# Editing a nanobody against an Acinetobacter helix-turn-helix protein

The target was a helix-turn-helix domain-containing protein from an unclassified Acinetobacter, or possibly one domain of it.

Target sequence: MPRIVSIHLNPVEQKQLIDLTKHAAHWRERQRAQTILWLSEGKTVAEVAKLQSRIPETIRLQRRHWQLYQFESIQEGHRSGRPSVLTIALN

Starting nanobody: QVQLVESGGGLVQPGGSLRLSCAASRSFDRFLAMGWYRQAPGKERESVASHTIDGRTRYADSVKGRFTISRDNAKNTVYLQMNSLKPEDTAVYYCTTVSEETEDQSWGQGTQVTVSS

Co-folded model of the target and the binder:
Amino acid sequence: MPRIVSIHLNPVEQKQLIDLTKHAAHWRERQRAQTILWLSEGKTVAEVAKLQSRIPETIRLQRRHWQLYQFESIQEGHRSGRPSVLTIALN
Amino acid sequence: QVQLVESGGGLVQPGGSLRLSCAASRSFDRFLAMGWYRQAPGKERESVASHTIDGRTRYADSVKGRFTISRDNAKNTVYLQMNSLKPEDTAVYYCTTVSEETEDQSWGQGTQVTVSS
């Protein structure tokens, strides 16, 4: 059974994500931070997708980007230099 | 800013088949996901099928084994093959995409599917 299904946050990460949901300048950064927080609290992808008015695929991608890049995955503007999900999945 | 055009909806008898198409305009290098949702009168919009950039497909439990999503990259088109249609499949079917670059979500206007005797 895989152990990496859920997101685990230490207290520092949790506090920083909460701060981002409240104070990040870009709405996408706030949305991404909220996604990670809700997943770490045990909400399902489907529940988060409904709460955010997004399709579940977006939530799954945001979870995967967090697993790979942590706080860099939240930032707006730095995403254009990242490898695509397809490239990462093949490697 | 991506334009999505659905086609292939209509009236069909139970047990019949339809193939929906969704053509996307050229506005992004890649789509993170392309998929189909449906909304019946008085119900919430629900996921039907999706195809992600990594090649994975997903289906709602109610349509597994009956519906198949596929993609033609050369035409920027996604399809939904619907077999063994049931009256409960009656809904407006929407195509949606998510841009990899911006995570912007786009929706088509929808195509009506009616399964009735």
């Amino acid at each position: 059974m895989p152990r990496i299904v859920s997101i685990h946050l230490n207290p520092v990460e949790q506090k920083q994500l909460i701060d981002l949901t409240k104070h990040a300048a870009h709405w996408r950064e706030r949305q991404r931070a909220q996604t990670i927080l809700w997943l770490s609290e045990g909400k399902t992808v489907a529940e988060v997708a409904k709460l955010q008015s997004r399709i579940p695929e977006t939530i799954r991608l945001q979870r995967r980007h967090w697993q790979l890049y942590q706080f860099e995955s939240i930032q707006e503007g730095h995403r254009s230099g990242r490898p695509s999900v397809l490239t990462i999945a093949l490697n | 800013q991506v334009q999505l055009v659905e086609s292939g909806g209509g009236l069909v008898q139970p047990g019949g088949s339809l193939r929906l198409s969704c053509a996307a305009s050229r506005s992004f290098d890649r789509f993170l996901a392309m998929g189909w949702y449906r909304q019946a009168p008085g119900k919430e919009r629900e996921s039907v099928a999706s195809h992600t950039i990594d090649g994975r497909t997903r289906y709602a439990d109610s349509v597994k084994g009956r519906f198949t999503i596929s993609r033609d990259n050369a035409k920027n088109t996604v399809y939904l093959q619907m077999n063994s249609l049931k009256p409960e499949d009656t809904a407006v079917y929407y195509c949606t995409t998510v841009s990899e670059e911006t995570e912007d979500q786009s929706w088509g206007q929808g195509t009506q599917v009616t399964v009735s005797s």

The site was mostly helical, comprising the target's stretch from Arg54 to His65 together with its Arg28, Arg32 and Arg79. All structures and binding effects here were predicted from computer models, and none was measured. Numbering runs sequentially along each chain, with no antibody scheme. Every edit was made on the best binder so far, the current lead.

## Leu32Val

Leu32, in CDR1, rested against target Leu61. The Leu32Val variant was predicted to gain a great deal of affinity and became the current lead. Valine kept that contact and added target Val85, while the pose shifted and binder Glu103 reached target Leu61 and His65. The smaller side chain probably let the nanobody seat better.

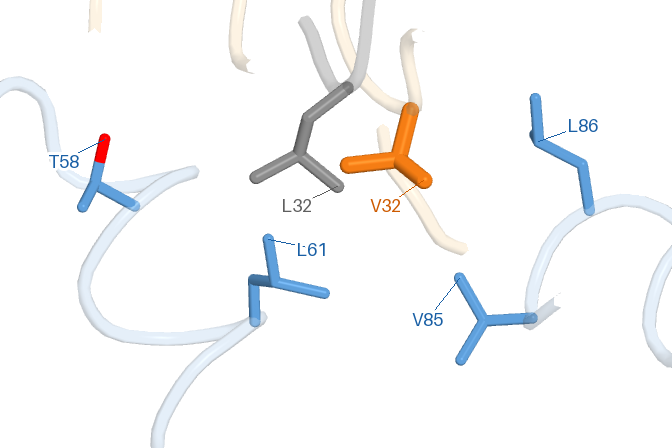
Leu32Val, with the old side chain gray, the new one orange, and target Thr58, Leu61, Val85 and Leu86 blue. Throughout, dashed lines are the polar contacts of just the one model drawn; the text counts only contacts that most of the models share.

## Gln105Val

Gln105, in CDR3, lay against target Arg54 and Ile55, hydrogen bonding to the Ile55 backbone and to Thr58. The predicted effect of Gln105Val was weaker binding. Valine retained only the packing against Ile55, suggesting that the hydrogen bonds were valuable.

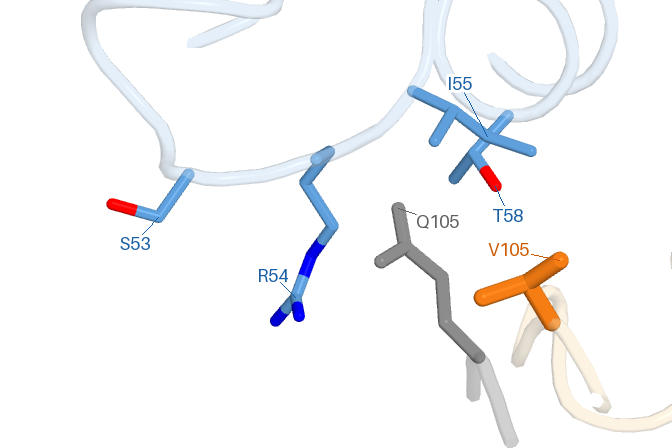
Gln105Val beside target Arg54, Ile55 and Thr58.

## Glu103Thr

Glu103, in CDR3, formed a salt bridge with target Arg32, touched Leu61, and hydrogen bonded to Gln62 and His65. Given Glu103Thr, the model expected diminished binding. In a shifted pose, threonine kept the packing and bonded to Gln62 through its backbone, while binder Asp104 took over the salt bridge. A side chain branching so near the backbone may have fitted poorly.

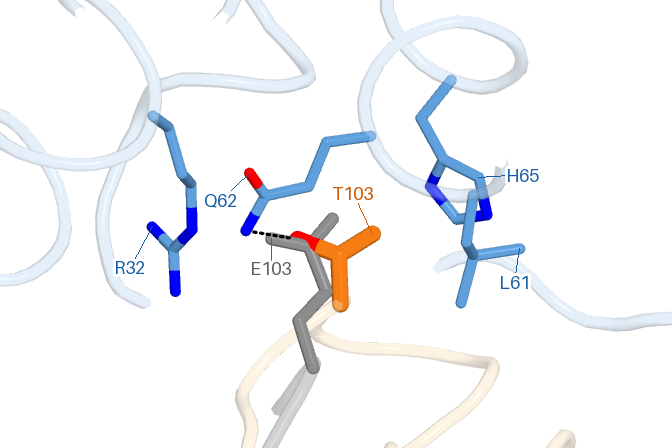
Glu103Thr among target Arg32, Leu61, Gln62 and His65.

## Glu103Ala

Glu103Ala removed the same carboxylate from target Arg32, Gln62 and His65. This variant was predicted to perform on par with the current lead and was not kept. Alanine still touched target Leu61, Gln62 and His65, and bonded to Gln62 through its backbone as the pose moved. Apparently the charge was dispensable if a small side chain preserved the packing.

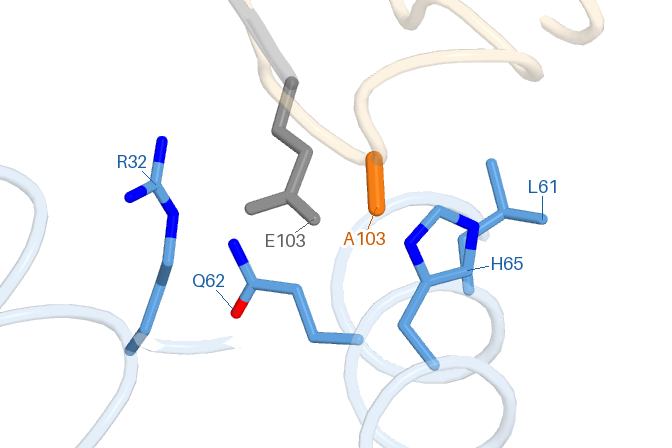
Glu103Ala among target Arg32, Leu61, Gln62 and His65.

## Arg30Ser

Arg30, in CDR1, leaned on target Ser84. With Arg30Ser, modelled engagement of the target waned. Serine made no consistent contact, probably because it was too short to reach.

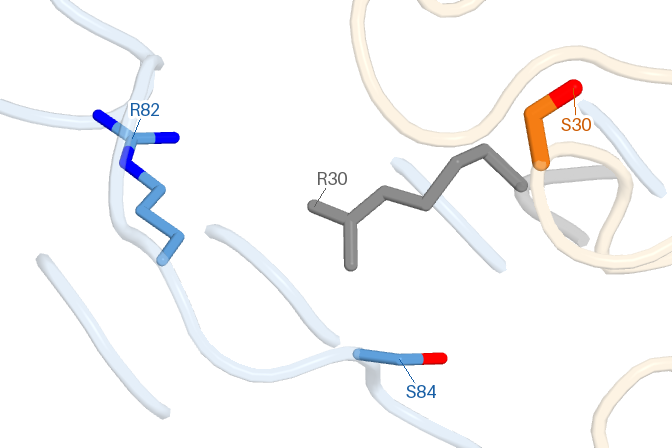
Arg30Ser near target Arg82 and Ser84.

## Glu100Arg

Glu100, in CDR3, hydrogen bonded to target Ser84 and the backbone of Val85. Introducing Glu100Arg brought a steep decline in predicted binding. The variant could not be placed reliably, so I can only suspect that a longer, positive side chain was unable to replace a hydrogen-bond acceptor on this arginine-rich target.

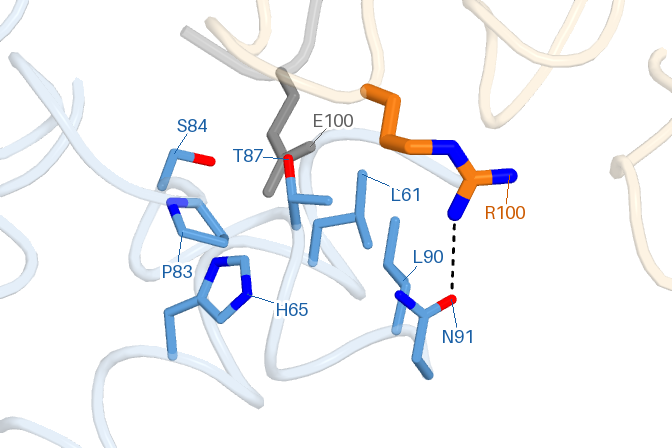
Glu100Arg with target Leu61, His65, Pro83 and Ser84.

## Arg30Ile, Thr102Asn and Gln105Phe

Binder Arg30 touched target Ser84, the backbone of binder Thr102 bonded to target Arg32, and binder Gln105 bonded to target Ile55 and Thr58. The variant combining Arg30Ile, Thr102Asn and Gln105Phe was predicted to lose much of its affinity. No trustworthy pose emerged, and the loss could not be assigned to one edit.

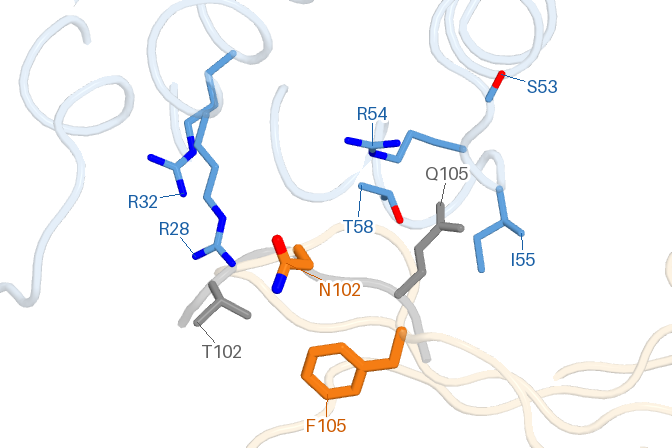
Gln105Phe and Thr102Asn, laid onto the earlier design's pose, with target Arg28, Arg32, Ile55 and Thr58.

## Ala33Gly, Thr52Leu and Glu100Ser

Ala33 in CDR1 and Thr52 in CDR2 both touched target Glu57, while binder Glu100 held target Ser84 and Val85. The computed effect of Ala33Gly, Thr52Leu and Glu100Ser together was much weaker binding. The placement was too uncertain for contacts to explain why.

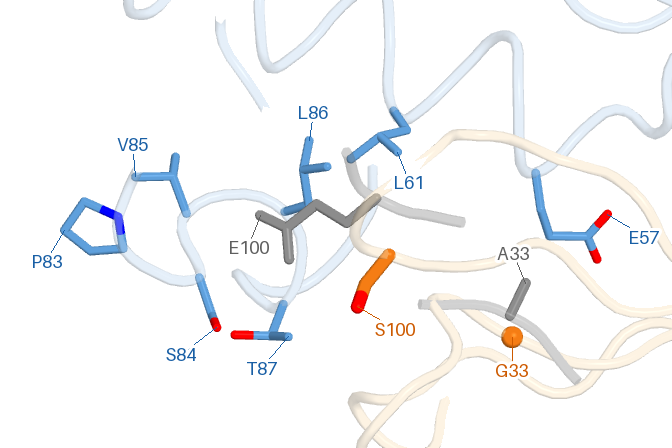
Glu100Ser and Ala33Gly with target Glu57, Ser84 and Val85.

## Ala33Tyr, Ser50Glu and Gln105Glu

Binder Ala33 touched target Glu57, Ser50 in CDR2 had no regular partner, and binder Gln105 engaged target Arg54, Ile55 and Thr58. Given Ala33Tyr, Ser50Glu and Gln105Glu, the model expected improved binding, and all three were carried forward.

Tyr33 spanned target Ile55 and Glu57, while Glu50 found no stable contact. Glu105 preserved the glutamine's hydrogen bonds and added packing against target Thr58. Binder Ile53 also gained target Glu57 and Leu61. The broad ring and the negative charge near target Arg54 may both have helped, but neither was tested alone.

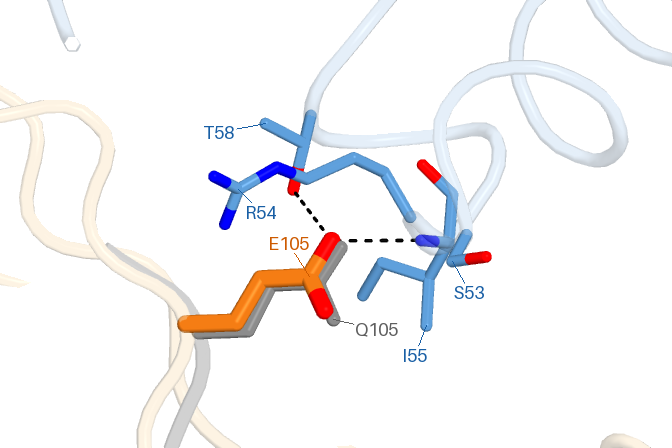
Gln105Glu beside target Arg54, Ile55 and Thr58.

## Arg30Asp, Glu103Leu and Glu105Tyr

Binder Arg30 now only grazed target Arg82, binder Glu103 paired with target Arg32 and Arg79, and binder Glu105 bonded to target Ile55 and Thr58. With Arg30Asp, Glu103Leu and Glu105Tyr, the variant was predicted to perform far worse than the current lead. It had no dependable pose. Replacing both glutamates with bulky, uncharged residues may have unseated CDR3, though the edits' effects could not be separated.

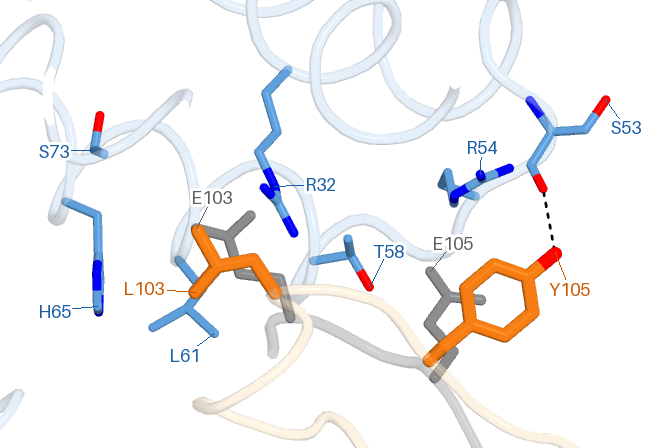
Glu103Leu and Glu105Tyr with target Arg32, Arg54, Thr58 and His65.

## Val98Ile

Val98, in CDR3, sat against target Ile55. With Val98Ile, predicted engagement intensified, and the variant became the current lead. Isoleucine held on to target Ile55 and also reached Glu57 and Thr58, so its extra carbon probably filled spare room.

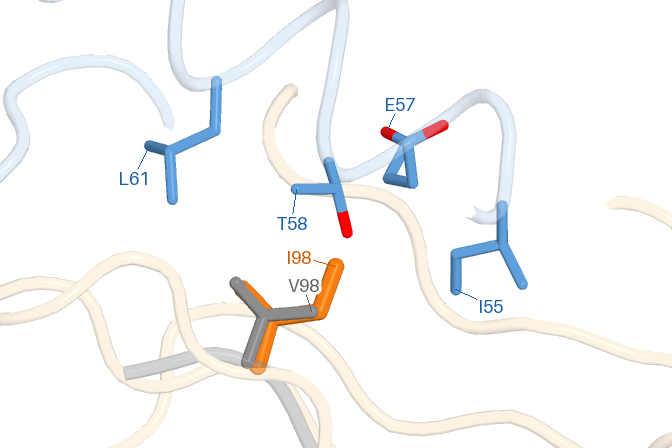
Val98Ile against target Ile55, Glu57, Thr58 and Leu61.

## Val32Ile

Binder Val32 contacted target Leu61. Introducing Val32Ile produced a decline in computed binding. Isoleucine met the same partner, but the pose moved and binder Ile98 came off target Ile55. Like the original leucine, it seemed too large for the best seating.

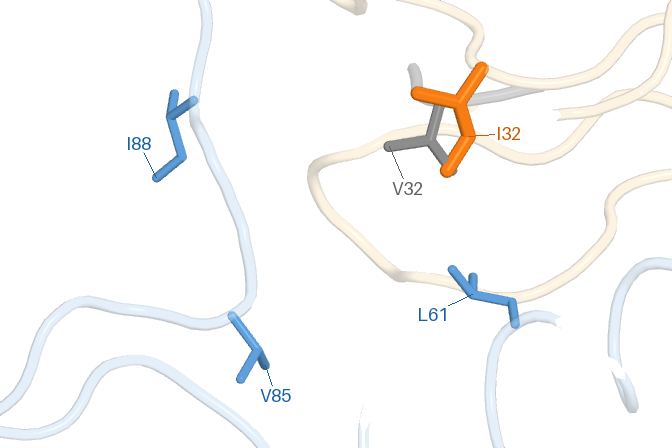
Val32Ile near target Leu61, Val85 and Ile88.

## Ile98Thr

Binder Ile98 covered target Ile55, Glu57 and Thr58. The Ile98Thr variant was predicted to lose affinity sharply. Threonine hydrogen bonded to Thr58 but gave up the other partners. The new bond apparently could not repay the lost nonpolar packing.

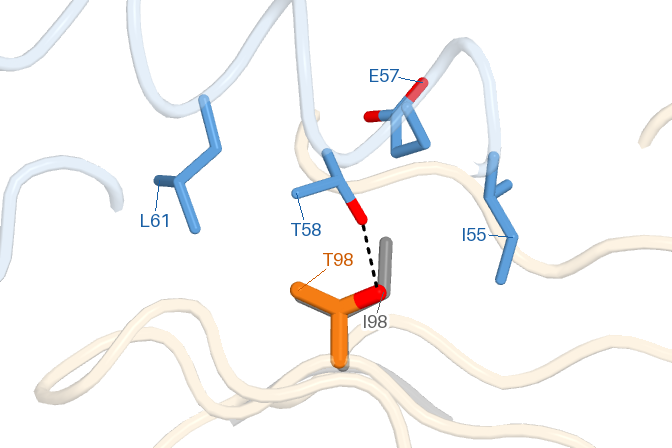
Ile98Thr with target Ile55, Glu57, Thr58 and Leu61.

## Glu103Ile

Binder Glu103 still paired with target Arg32 and contacted Leu61, Gln62 and His65, and its backbone now bonded to target Arg54. The expected effect of Glu103Ile was weaker binding. Isoleucine kept the packing but lost both arginines, and in the altered pose binder Ile53 left target Glu57 and Arg60. As with threonine, branching near the backbone may have been awkward.

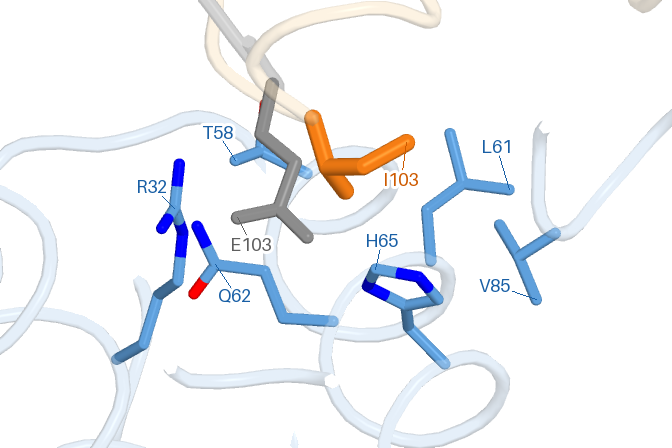
Glu103Ile among target Arg32, Leu61, Gln62 and His65.

## Ile98Leu

Ile98Leu moved the branch point of the side chain lying over target Ile55, Glu57 and Thr58. Given this edit, the model expected diminished binding. Leucine traded target Ile55 for Leu61, suggesting that hydrophobicity was not enough without the shape to reach Ile55.

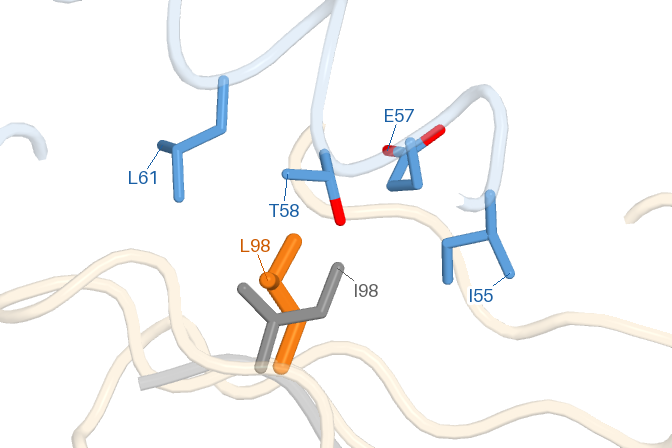
Ile98Leu with target Ile55, Glu57, Thr58 and Leu61.

## Thr52Asn, Ile53Leu and Asp104Glu

Binder Thr52 touched target Glu57, binder Ile53 lay across target Glu57, Arg60 and Leu61, and binder Asp104 paired with target Arg28. With Thr52Asn, Ile53Leu and Asp104Glu, the variant was predicted to perform worse than the current lead. Each replacement kept its partners. Beyond a lost backbone bond from binder Glu103 to target Arg54, the contacts offered little explanation.

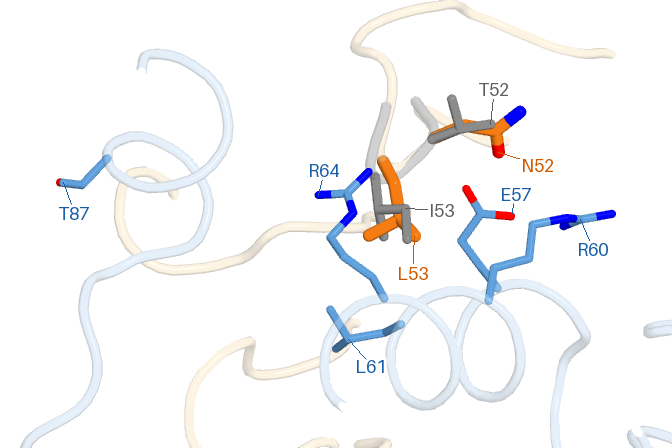
Ile53Leu and Thr52Asn beside target Glu57, Arg60 and Leu61.

## Tyr33His, Ile53His and Glu100Val

Binder Tyr33 and Ile53 together covered target Ile55, Glu57, Arg60 and Leu61, while binder Glu100 now only brushed target Leu61 and His65. With Tyr33His, Ile53His and Glu100Val, modelled engagement waned severely. His33 retained only target Glu57, His53 merely skimmed target Leu90, and Val100 made glancing contacts. Lost packing across the middle of the site was the likely cause, though no single edit could be blamed.

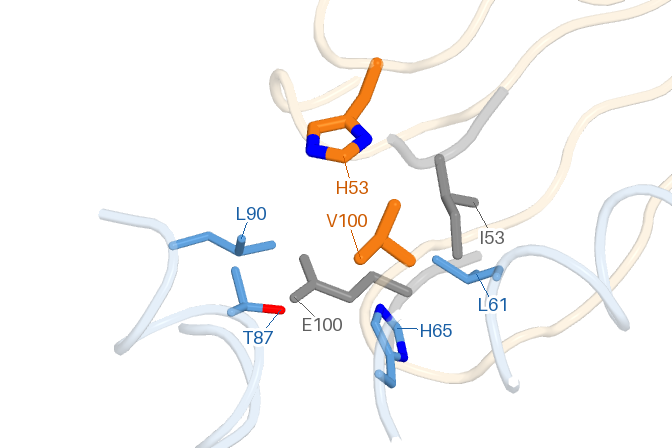
Ile53His and Glu100Val, with the old binder laid onto the new pose, near target Leu61, His65, Thr87 and Leu90.

## Glu103Gly

Glu103Gly removed the whole side chain that met target Arg32, Leu61, Gln62 and His65. Introducing it gave a decline in predicted binding. Glycine made only faint contact with target Thr58 and Leu61. Since alanine had been tolerated in an earlier lead, lost packing or a looser loop seemed a likelier cause than lost charge alone.

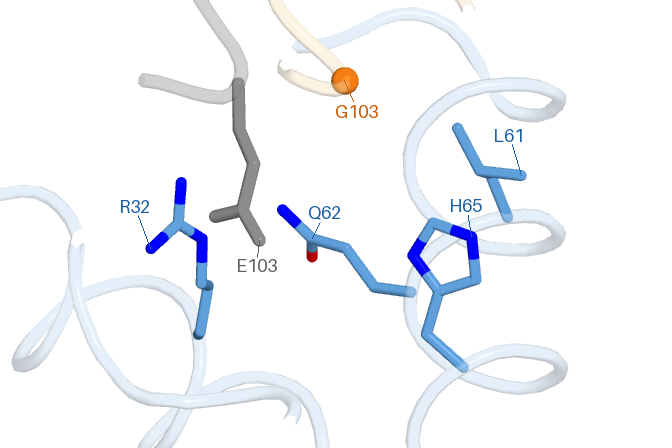
Glu103Gly among target Arg32, Leu61, Gln62 and His65.

## The final design and what the target wants

The best design carried Leu32Val, Ala33Tyr, Ser50Glu, Val98Ile and Gln105Glu. It had a confidently modelled interface and was predicted to bind far better than the starting nanobody.

Final sequence: QVQLVESGGGLVQPGGSLRLSCAASRSFDRFVYMGWYRQAPGKERESVAEHTIDGRTRYADSVKGRFTISRDNAKNTVYLQMNSLKPEDTAVYYCTTISEETEDESWGQGTQVTVSS

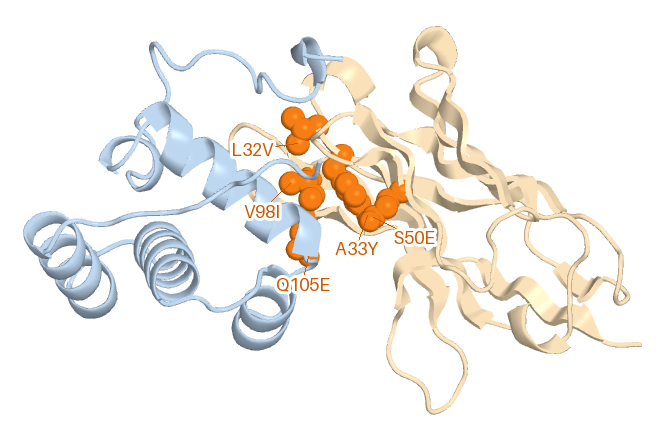
The final complex, with the target pale blue, the binder pale orange, and side chains that differ from the start as orange spheres.

The predictions favored closely fitted packing around target Ile55 and Leu61. The clearest preferences were for valine at binder position 32, against Leu61, and isoleucine at 98, against Ile55. Binder Tyr33 and the unedited framework residues Tyr37 and Trp107 also surrounded target Ile55, while binder Ile53 covered the adjoining helix.

Around this core, they favored an acidic CDR3 able to make hydrogen bonds. Binder Glu103 paired with target Arg32, binder Asp104 with target Arg28, and glutamate or glutamine at 105 bonded to target Thr58 and the Ile55 backbone. Alanine matched glutamate at 103, so fit there may matter as much as charge. Binder Glu50 was never tested alone and ended near the like charge of target Glu57, leaving its value uncertain.

The predictions argued against leucine or isoleucine at binder position 32, threonine or leucine at 98, threonine, isoleucine or glycine at 103, serine at 30, arginine at 100, and valine at 105.